Changing a minibinder against a tRNA methyltransferase domain

A tryptophan beside a phenylalanine marks a largely helical site on the target, the tRNA (guanine-N(1)-)-methyltransferase C-terminal domain-containing protein from Candidatus Cloacimonadota. All structures and binding effects here were computed, not measured.

Target: MKNNIYLGLVHYPIYNKYHEVVKTSITNLDLHDISRSCLTFGLKKYYVIHPLESMKNLIDKIGGFWQSDVARKYNQDRVDALEIMQHSYSIENAIKQIENQEGVIPIVITTTAKKSENSLSFSNVSTVIPADKPILILFGTGNGLHEGVINSSDYVLEPISGAGKYNHLSVRSAVAIILDRLTSIE

Starting 69-residue binder: QLFTREEVEALIDELYEARDAFRANPSAETFNATGDAFFRVFSVAEYVDEESFELIEAALDEIEVDFNQ

The predicted pose of the binder on its target:
């Protein structure tokens, strides 16, 4: 796939198990594992999308710790992975930043565990999206992306199919699987 | 609030102890232990009251500054 790909992990607006709109916590496992997956598959940036200034400040402290010369000396691989991570206050702010960098507004693709007749198949992404368009792929935390986010996206990606009824992949696992499916088709 | 001030202070103390162990014996192992303790403190920040959040911010700032000197 020739497109420049950006990932957004959305912490708001997100559904909880009661179908209420909430903010979700940022976890260490997500930050490290998603950053490593993004770097591995050649993504341009991993946006940690959370509306609170206090979370921006804490994410910046993580960046400062891991961008130190000491960190480079003792764990360069983790330094390299975490350089791809960046805070964003909102999906719209991430889109604006991509537009500034790329000169064009990205195609927004959302992910979901729900089946839909109109979902974009993994194999058709490179067929329907022009090669010169950047892609922002959005993943939900908690119990999934708010419906307004899905409805305003350009495409909804087909869900990962399992062997049976169990469909509770961690977001870190879903990211790795989807990025491999999108980038391994050459 | 899911974490008490005492629990927050214990996590911060663990972070300082890991930093001090790294200073005493610099290695990949002691550095990574400091990084893990840093993340444990970070991970509770959304579940504490405002005073504990300020303690967390100050502790993470100190460690960041320390490792960038």
């Amino acid at each position: 796939m020739k497109n420049n790909i950006y990932l957004g992990l959305v912490h708001y607006p997100i559904y909880n198990k009661y179908h209420e709109v909430v903010k979700t916590s940022i976890t260490n496992l997500d930050l490290h594992d998603i950053s490593r997956s993004c770097l591995t598959f050649g993504l341009k940036k991993y946006y940690v999308i959370h509306p609170l200034e206090s979370m921006k400040n804490l994410i910046d402290k993580i960046g400062g710790f891991w961008q130190s010369d000491v960190a480079r000396k003792y764990n360069q691989d983790r330094v390299d992975a975490l350089e791809i991570m960046q805070h964003s206050y909102s999906i719209e702010n991430a889109i604006k930043q991509i537009e500034n960098q790329e000169g064009v507004i990205p195609i927004v693709i959302t992910t979901t565990a729900k089946k839909s007749e109109n979902s974009l198949s993994f194999s058709n992404v490179s067929t329907v999206i022009p090669a010169d368009k950047p892609i922002l792929i959005l993943f939900g935390t908690g119990n999934g992306l708010h419906e307004g986010v899905i409805n305003s996206s350009d495409y909804v990606l087909e869900p990962i199919s399992g062997a049976g009824k169990y469909n509770h992949l961690s977001v870190r696992s879903a990211v790795a699987i989807i990025l491999d499916r999108l980038t391994s088709i050459e | 609030q899911l974490f008490t001030r005492e629990e927050v202070e214990a996590l911060i103390d663990e972070l300082y102890e890991a930093r001090d162990a790294f200073r005493a014996n610099p290695s990949a192992e002691t550095f990574n232990a400091t990084g893990d303790a840093f993340f444990r403190v970070f991970s509770v920040a959304e579940y504490v009251d405002e005073e504990s959040f300020e303690l967390i911010e100050a502790a993470l700032d100190e460690i960041e500054v320390d490792f960038n000197q």

Each mutant was made from the baseline, the best design so far, and compared with it. Changed residues are the binder's, and their contact partners are the target's.

Phe39Asp replaced a ring in the binder's second helix that lay against Asn28, Ile62 and Trp66. Predicted affinity rose, and this became the baseline. Asp39 still touched Asn28 and hydrogen-bonded to His32 and Trp66, although binder Asp36 lost its salt bridge to Arg78. The carboxylate probably satisfied ring NH groups that phenylalanine could not.

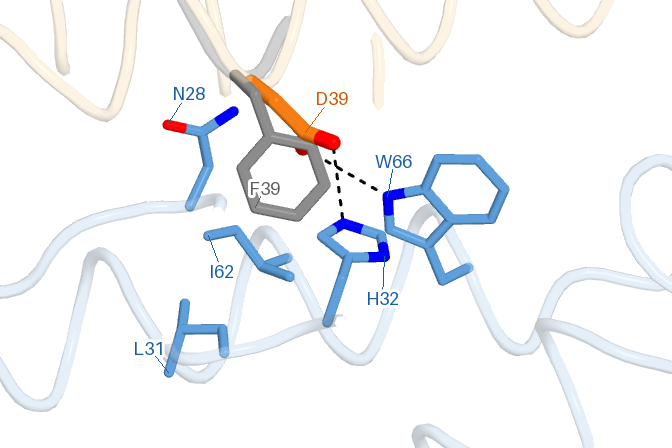
Phe39Asp near Asn28, His32, Ile62 and Trp66, with the old side chain gray, the new one orange and target residues blue. Here and below, any dashes link polar atoms that lie close in one sampled model; only those that persist from model to model count as bonds in the text.

Asp39Met removed that carboxylate, while Glu57Thr and Leu60Val changed third-helix residues that grazed Leu58 and Lys61. Predicted affinity fell. Met39 touched Asn28, His32 and Ile62 without hydrogen bonding, a plausible cost that Val60's contact with Lys61 and a new salt bridge from binder Glu64 to Lys61 apparently could not repay.

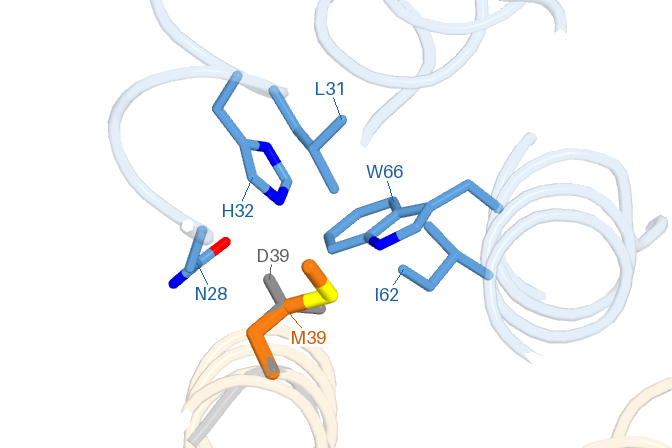
Asp39Met near Asn28, His32, Ile62 and Trp66.

Thr34Val changed a second-helix contact with Phe65, and Glu64Tyr a third-helix contact with Lys61 and Gly64. The pair lowered predicted affinity. Val34 kept Phe65, but Tyr64 reached only Gly64, and binder Asp39 lost its hydrogen bond to Trp66. Either loss may have mattered.

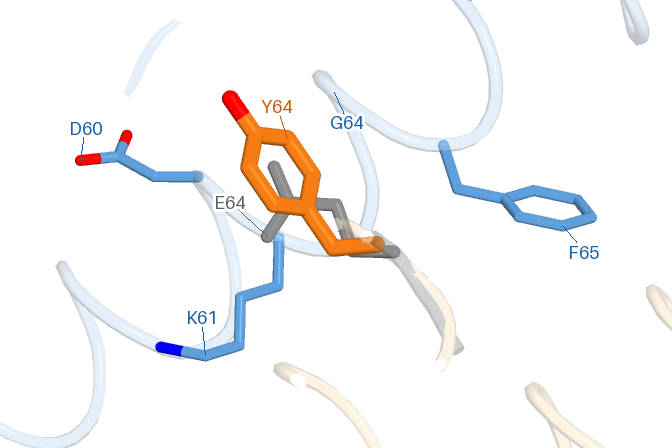
Glu64Tyr near Lys61, Gly64 and Phe65.

Phe38Tyr added a hydroxyl to a ring resting on Lys61, Ile62 and Phe65. With it came Ala45Glu, close to Met55 and Leu58, and Ile63Leu, against Phe65. Predicted affinity fell sharply, and the complex could not be modelled reliably. Polar groups may have been unwelcome beside these largely hydrophobic residues, but no change was isolated.

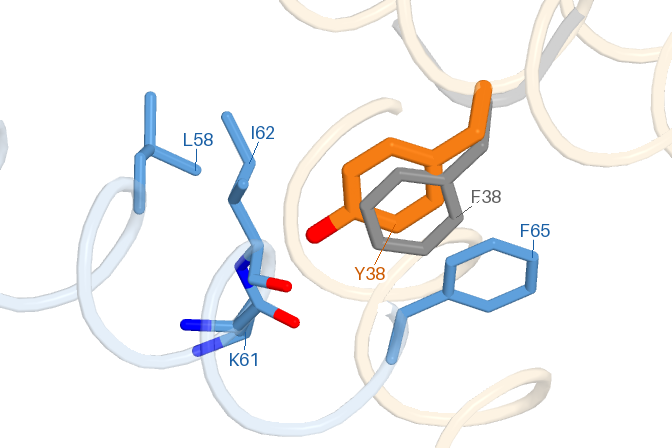
Phe38Tyr, laid onto the baseline pose, near Lys61, Ile62 and Phe65.

Phe38Leu shrank the same ring, Glu64Tyr returned beside Lys61 and Gly64, and Asp66Glu changed a residue with no lasting contact. This mutant raised predicted affinity and became the baseline. Leu38 kept Ile62 and Phe65, Tyr64 touched both Lys61 and Gly64, and Glu66 stayed clear. Binder Phe42 gained Met55, binder Leu60 gained Leu58, and binder Glu46 bonded to Ile26's backbone. Perhaps leucine let the helices settle closer; Tyr64, also present in a losing mutant, could not simply take the credit.

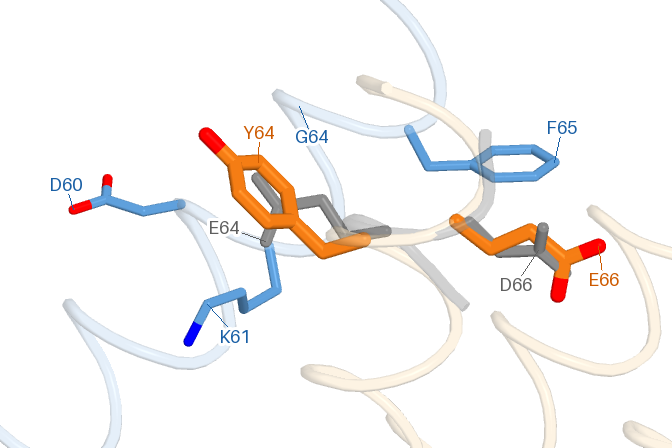
Glu64Tyr and Asp66Glu with target Lys61, Gly64 and Phe65.

Ala28Val enlarged a second-helix residue brushing Tyr74, and Asn32Ser shortened one that hydrogen-bonded to Asn75. A fall in predicted affinity followed. Val28 still only brushed Tyr74, and although binder Pro26 now met that ring, serine seemed too short to preserve the bond to Asn75.

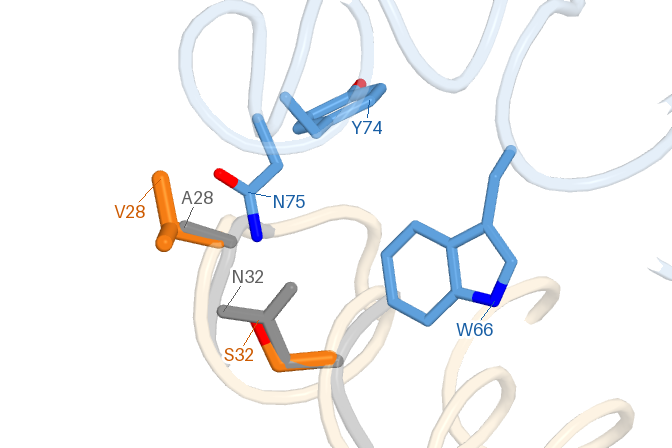
Asn32Ser and Ala28Val near Tyr74 and Asn75.

Phe31Tyr changed a second-helix ring nestled among Phe65, Trp66, Val70, Ala71, Tyr74 and Asn75. Predicted affinity dropped. Tyrosine hydrogen-bonded to Phe65's backbone but lost Asn75, and binder Glu46 lost its bond to Ile26. Accommodating the hydroxyl may have cost more than its new bond returned.

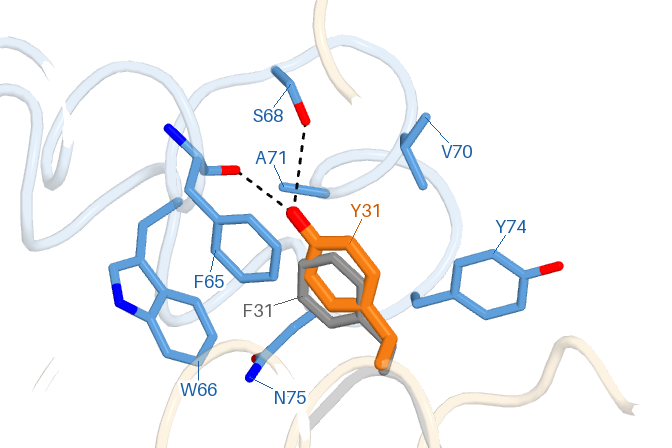
Phe31Tyr near Phe65, Trp66, Val70, Tyr74 and Asn75.

Leu38Thr changed the contact with Ile62 and Phe65, Ser43Thr a faint one with Asn28, and Asn68Ala a hydrogen bond to Gly64's backbone. Predicted affinity fell steeply. Thr38 only grazed Ile62, Thr43 added nothing, and Ala68 touched Gly64 without bonding. Binder Leu60 also left Leu58 and Lys61. Thinner hydrophobic packing and lost hydrogen bonding probably both contributed.

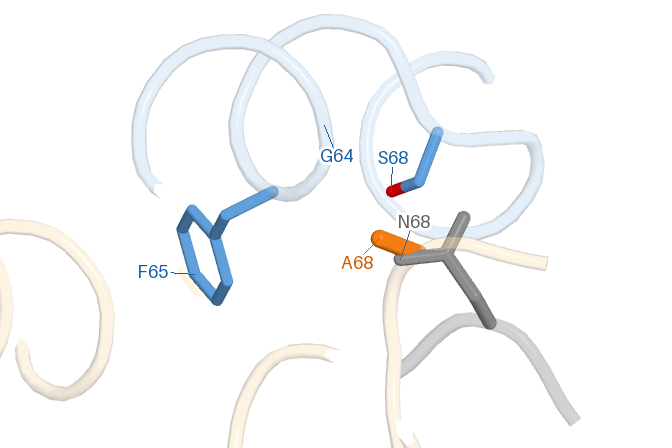
Asn68Ala near Gly64, Phe65 and Ser68.

Ile56Val trimmed a third-helix residue with no persistent target contact. Predicted affinity was essentially unchanged, and the baseline stayed. Valine just reached Leu58, suggesting a peripheral position.

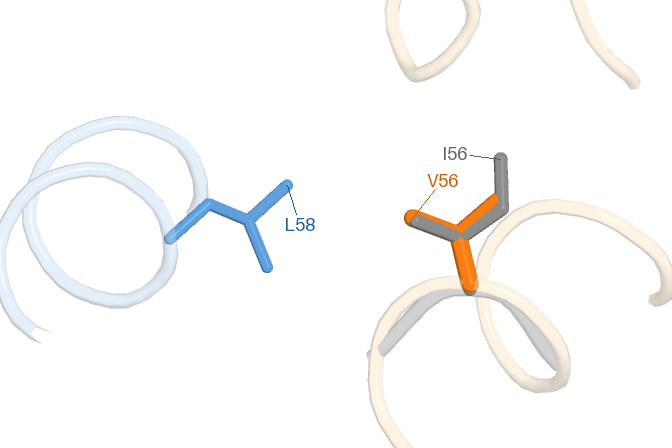
Ile56Val near Leu58.

Glu46Ile replaced a loop residue that touched Ser25 and Met55 and hydrogen-bonded to His50 and Ile26's backbone, while Asn68Tyr removed the bond to Gly64. Predicted affinity held about level, so neither was kept. Ile46 met Lys23, Ser25 and Leu52, and Tyr68 met Ser68 and Val70. The binder shifted, its Asp39 bonding to Asn28's backbone while its Phe31 left Phe65 and Val70. Gains and losses apparently cancelled.

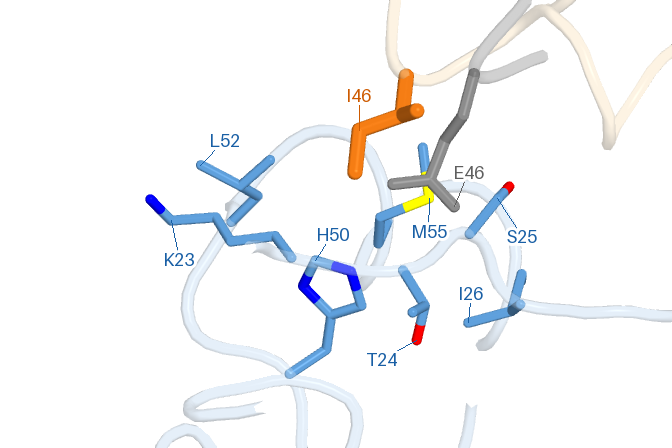
Glu46Ile near Lys23, Ser25, Ile26, His50 and Leu52.

Phe42His changed a second-helix ring surrounded by Ile26, Leu31, Met55, Leu58, Ile59 and Ile62. The fall in predicted affinity was large. Histidine retained only Ile26, Leu58 and Ile62, probably because a smaller, polar ring filled this oily pocket poorly.

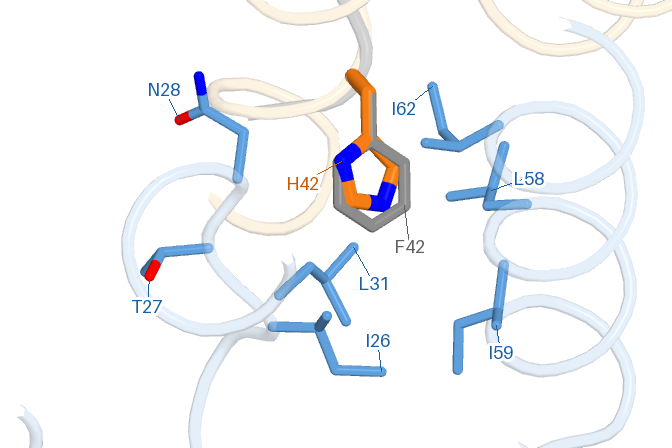
Phe42His near Ile26, Leu31, Leu58, Ile59 and Ile62.

Asp36Trp enlarged a second-helix residue by then lacking a steady partner, and Glu46Ser shortened the loop residue touching Ser25, Ile26, His50 and Met55. Predicted affinity rose, making this the baseline. Trp36 rested against Trp66, while Ser46 kept only Ser25, and binder Phe53 took over Met55 from binder Phe42. The tryptophan pairing was a plausible source of the gain, though it was never tested alone.

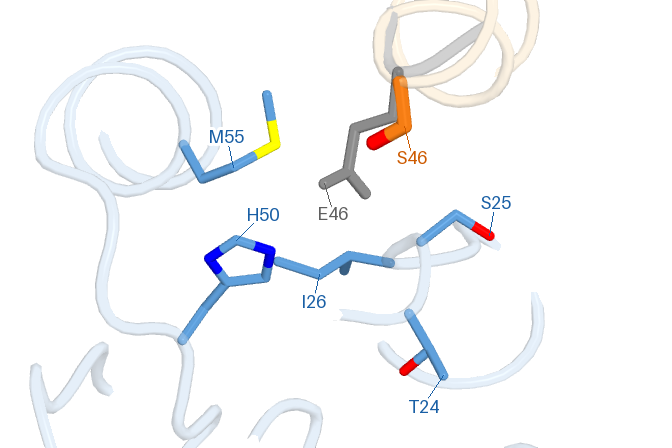
Glu46Ser near Ser25, Ile26, His50 and Met55.

Phe31Pro removed the ring lodged between Phe65 and Tyr74, and Ser43Val changed a residue skimming Ile26 and Asn28. Predicted affinity plunged, with no dependable binding position found. Proline likely emptied the pocket and may have disturbed the binder's helix.

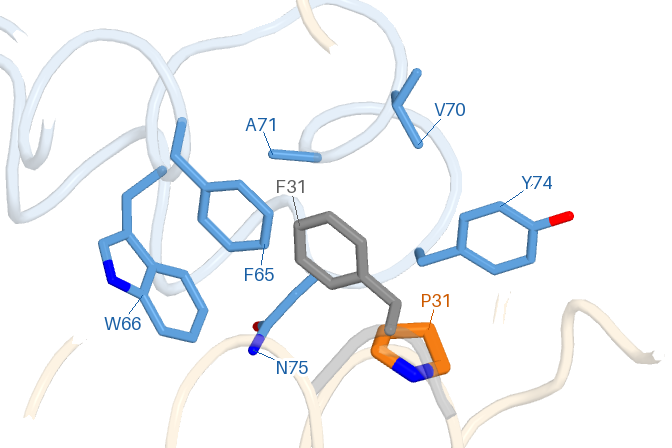
Phe31Pro, laid onto the baseline pose, near Phe65, Trp66, Val70 and Tyr74.

Leu38Ile changed the contact with Ile62 and Phe65, Asp61Ile removed a salt bridge to Lys61, and Phe67Leu replaced a third-helix ring against Phe65 and Val70. Together they greatly lowered predicted affinity, and the binder's placement became uncertain. Losing the charge pair while reshaping contacts around Phe65 could explain this.

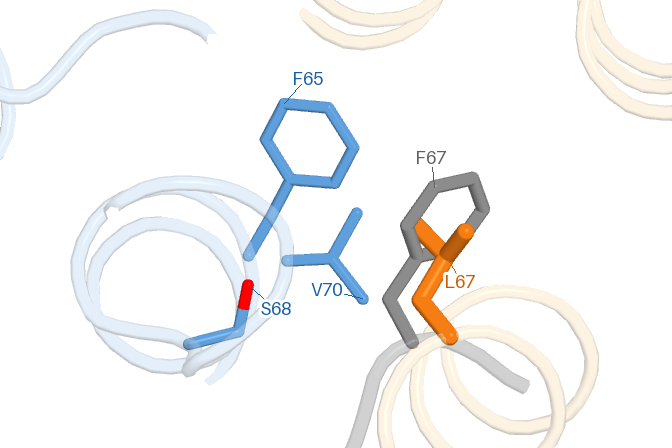
Phe67Leu near Phe65, Ser68 and Val70.

Ser27Leu changed a loop residue grazing Tyr74, Phe31Lys replaced the ring between Phe65 and Tyr74, and Leu60Gly removed a side chain touching Leu58, Lys61 and Ile62. Predicted affinity fell heavily, and no trustworthy complex emerged. Lysine would bring charge into a hydrophobic pocket, and glycine could loosen the third helix.

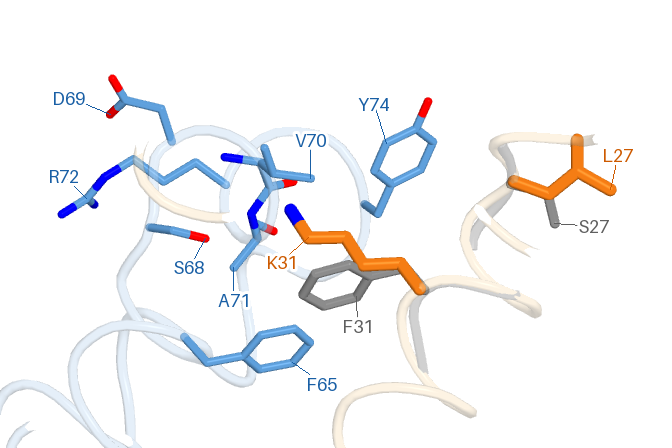
Phe31Lys and Ser27Leu, laid onto the baseline pose, near Phe65, Val70 and Tyr74.

The best design carried Asp36Trp, Phe38Leu, Phe39Asp, Glu46Ser, Glu64Tyr and Asp66Glu. Its predicted affinity was far above that of the start, and its interface was confidently modelled.

Final binder: QLFTREEVEALIDELYEARDAFRANPSAETFNATGWALDRVFSVASYVDEESFELIEAALDEIYVEFNQ

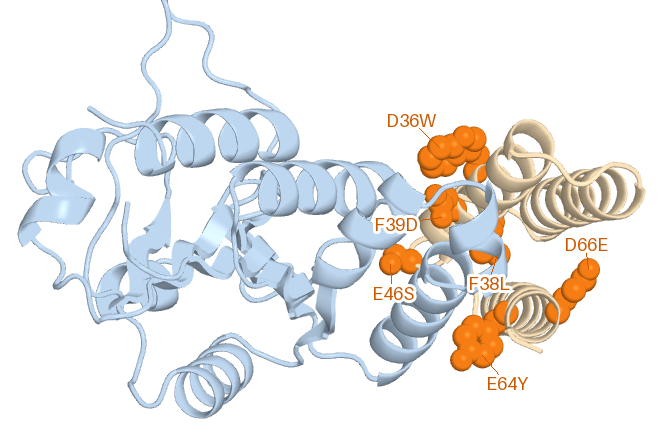
The final complex, with the target pale blue, the binder pale orange and side chains differing from the start as orange spheres.

The predictions favor phenylalanine at binder positions 31 and 42, filling the target's pockets around Phe65 and Tyr74 and around Leu31 and Ile62, with aspartate at 39 accepting hydrogen bonds from target His32 and Trp66. Less certainly, because these changed only in combination, they favor binder Leu38, Leu60 and Phe67 along the target's hydrophobic stretch from Leu58 to Val70, Trp36 against target Trp66, Asn32 bonded to target Asn75, and Asp61 paired with target Lys61. Binder positions 46 and 56 appear more tolerant. The predictions argue against polar groups in either phenylalanine pocket, a hydrophobic residue at binder position 39, and proline or glycine at the binder's helical contacts.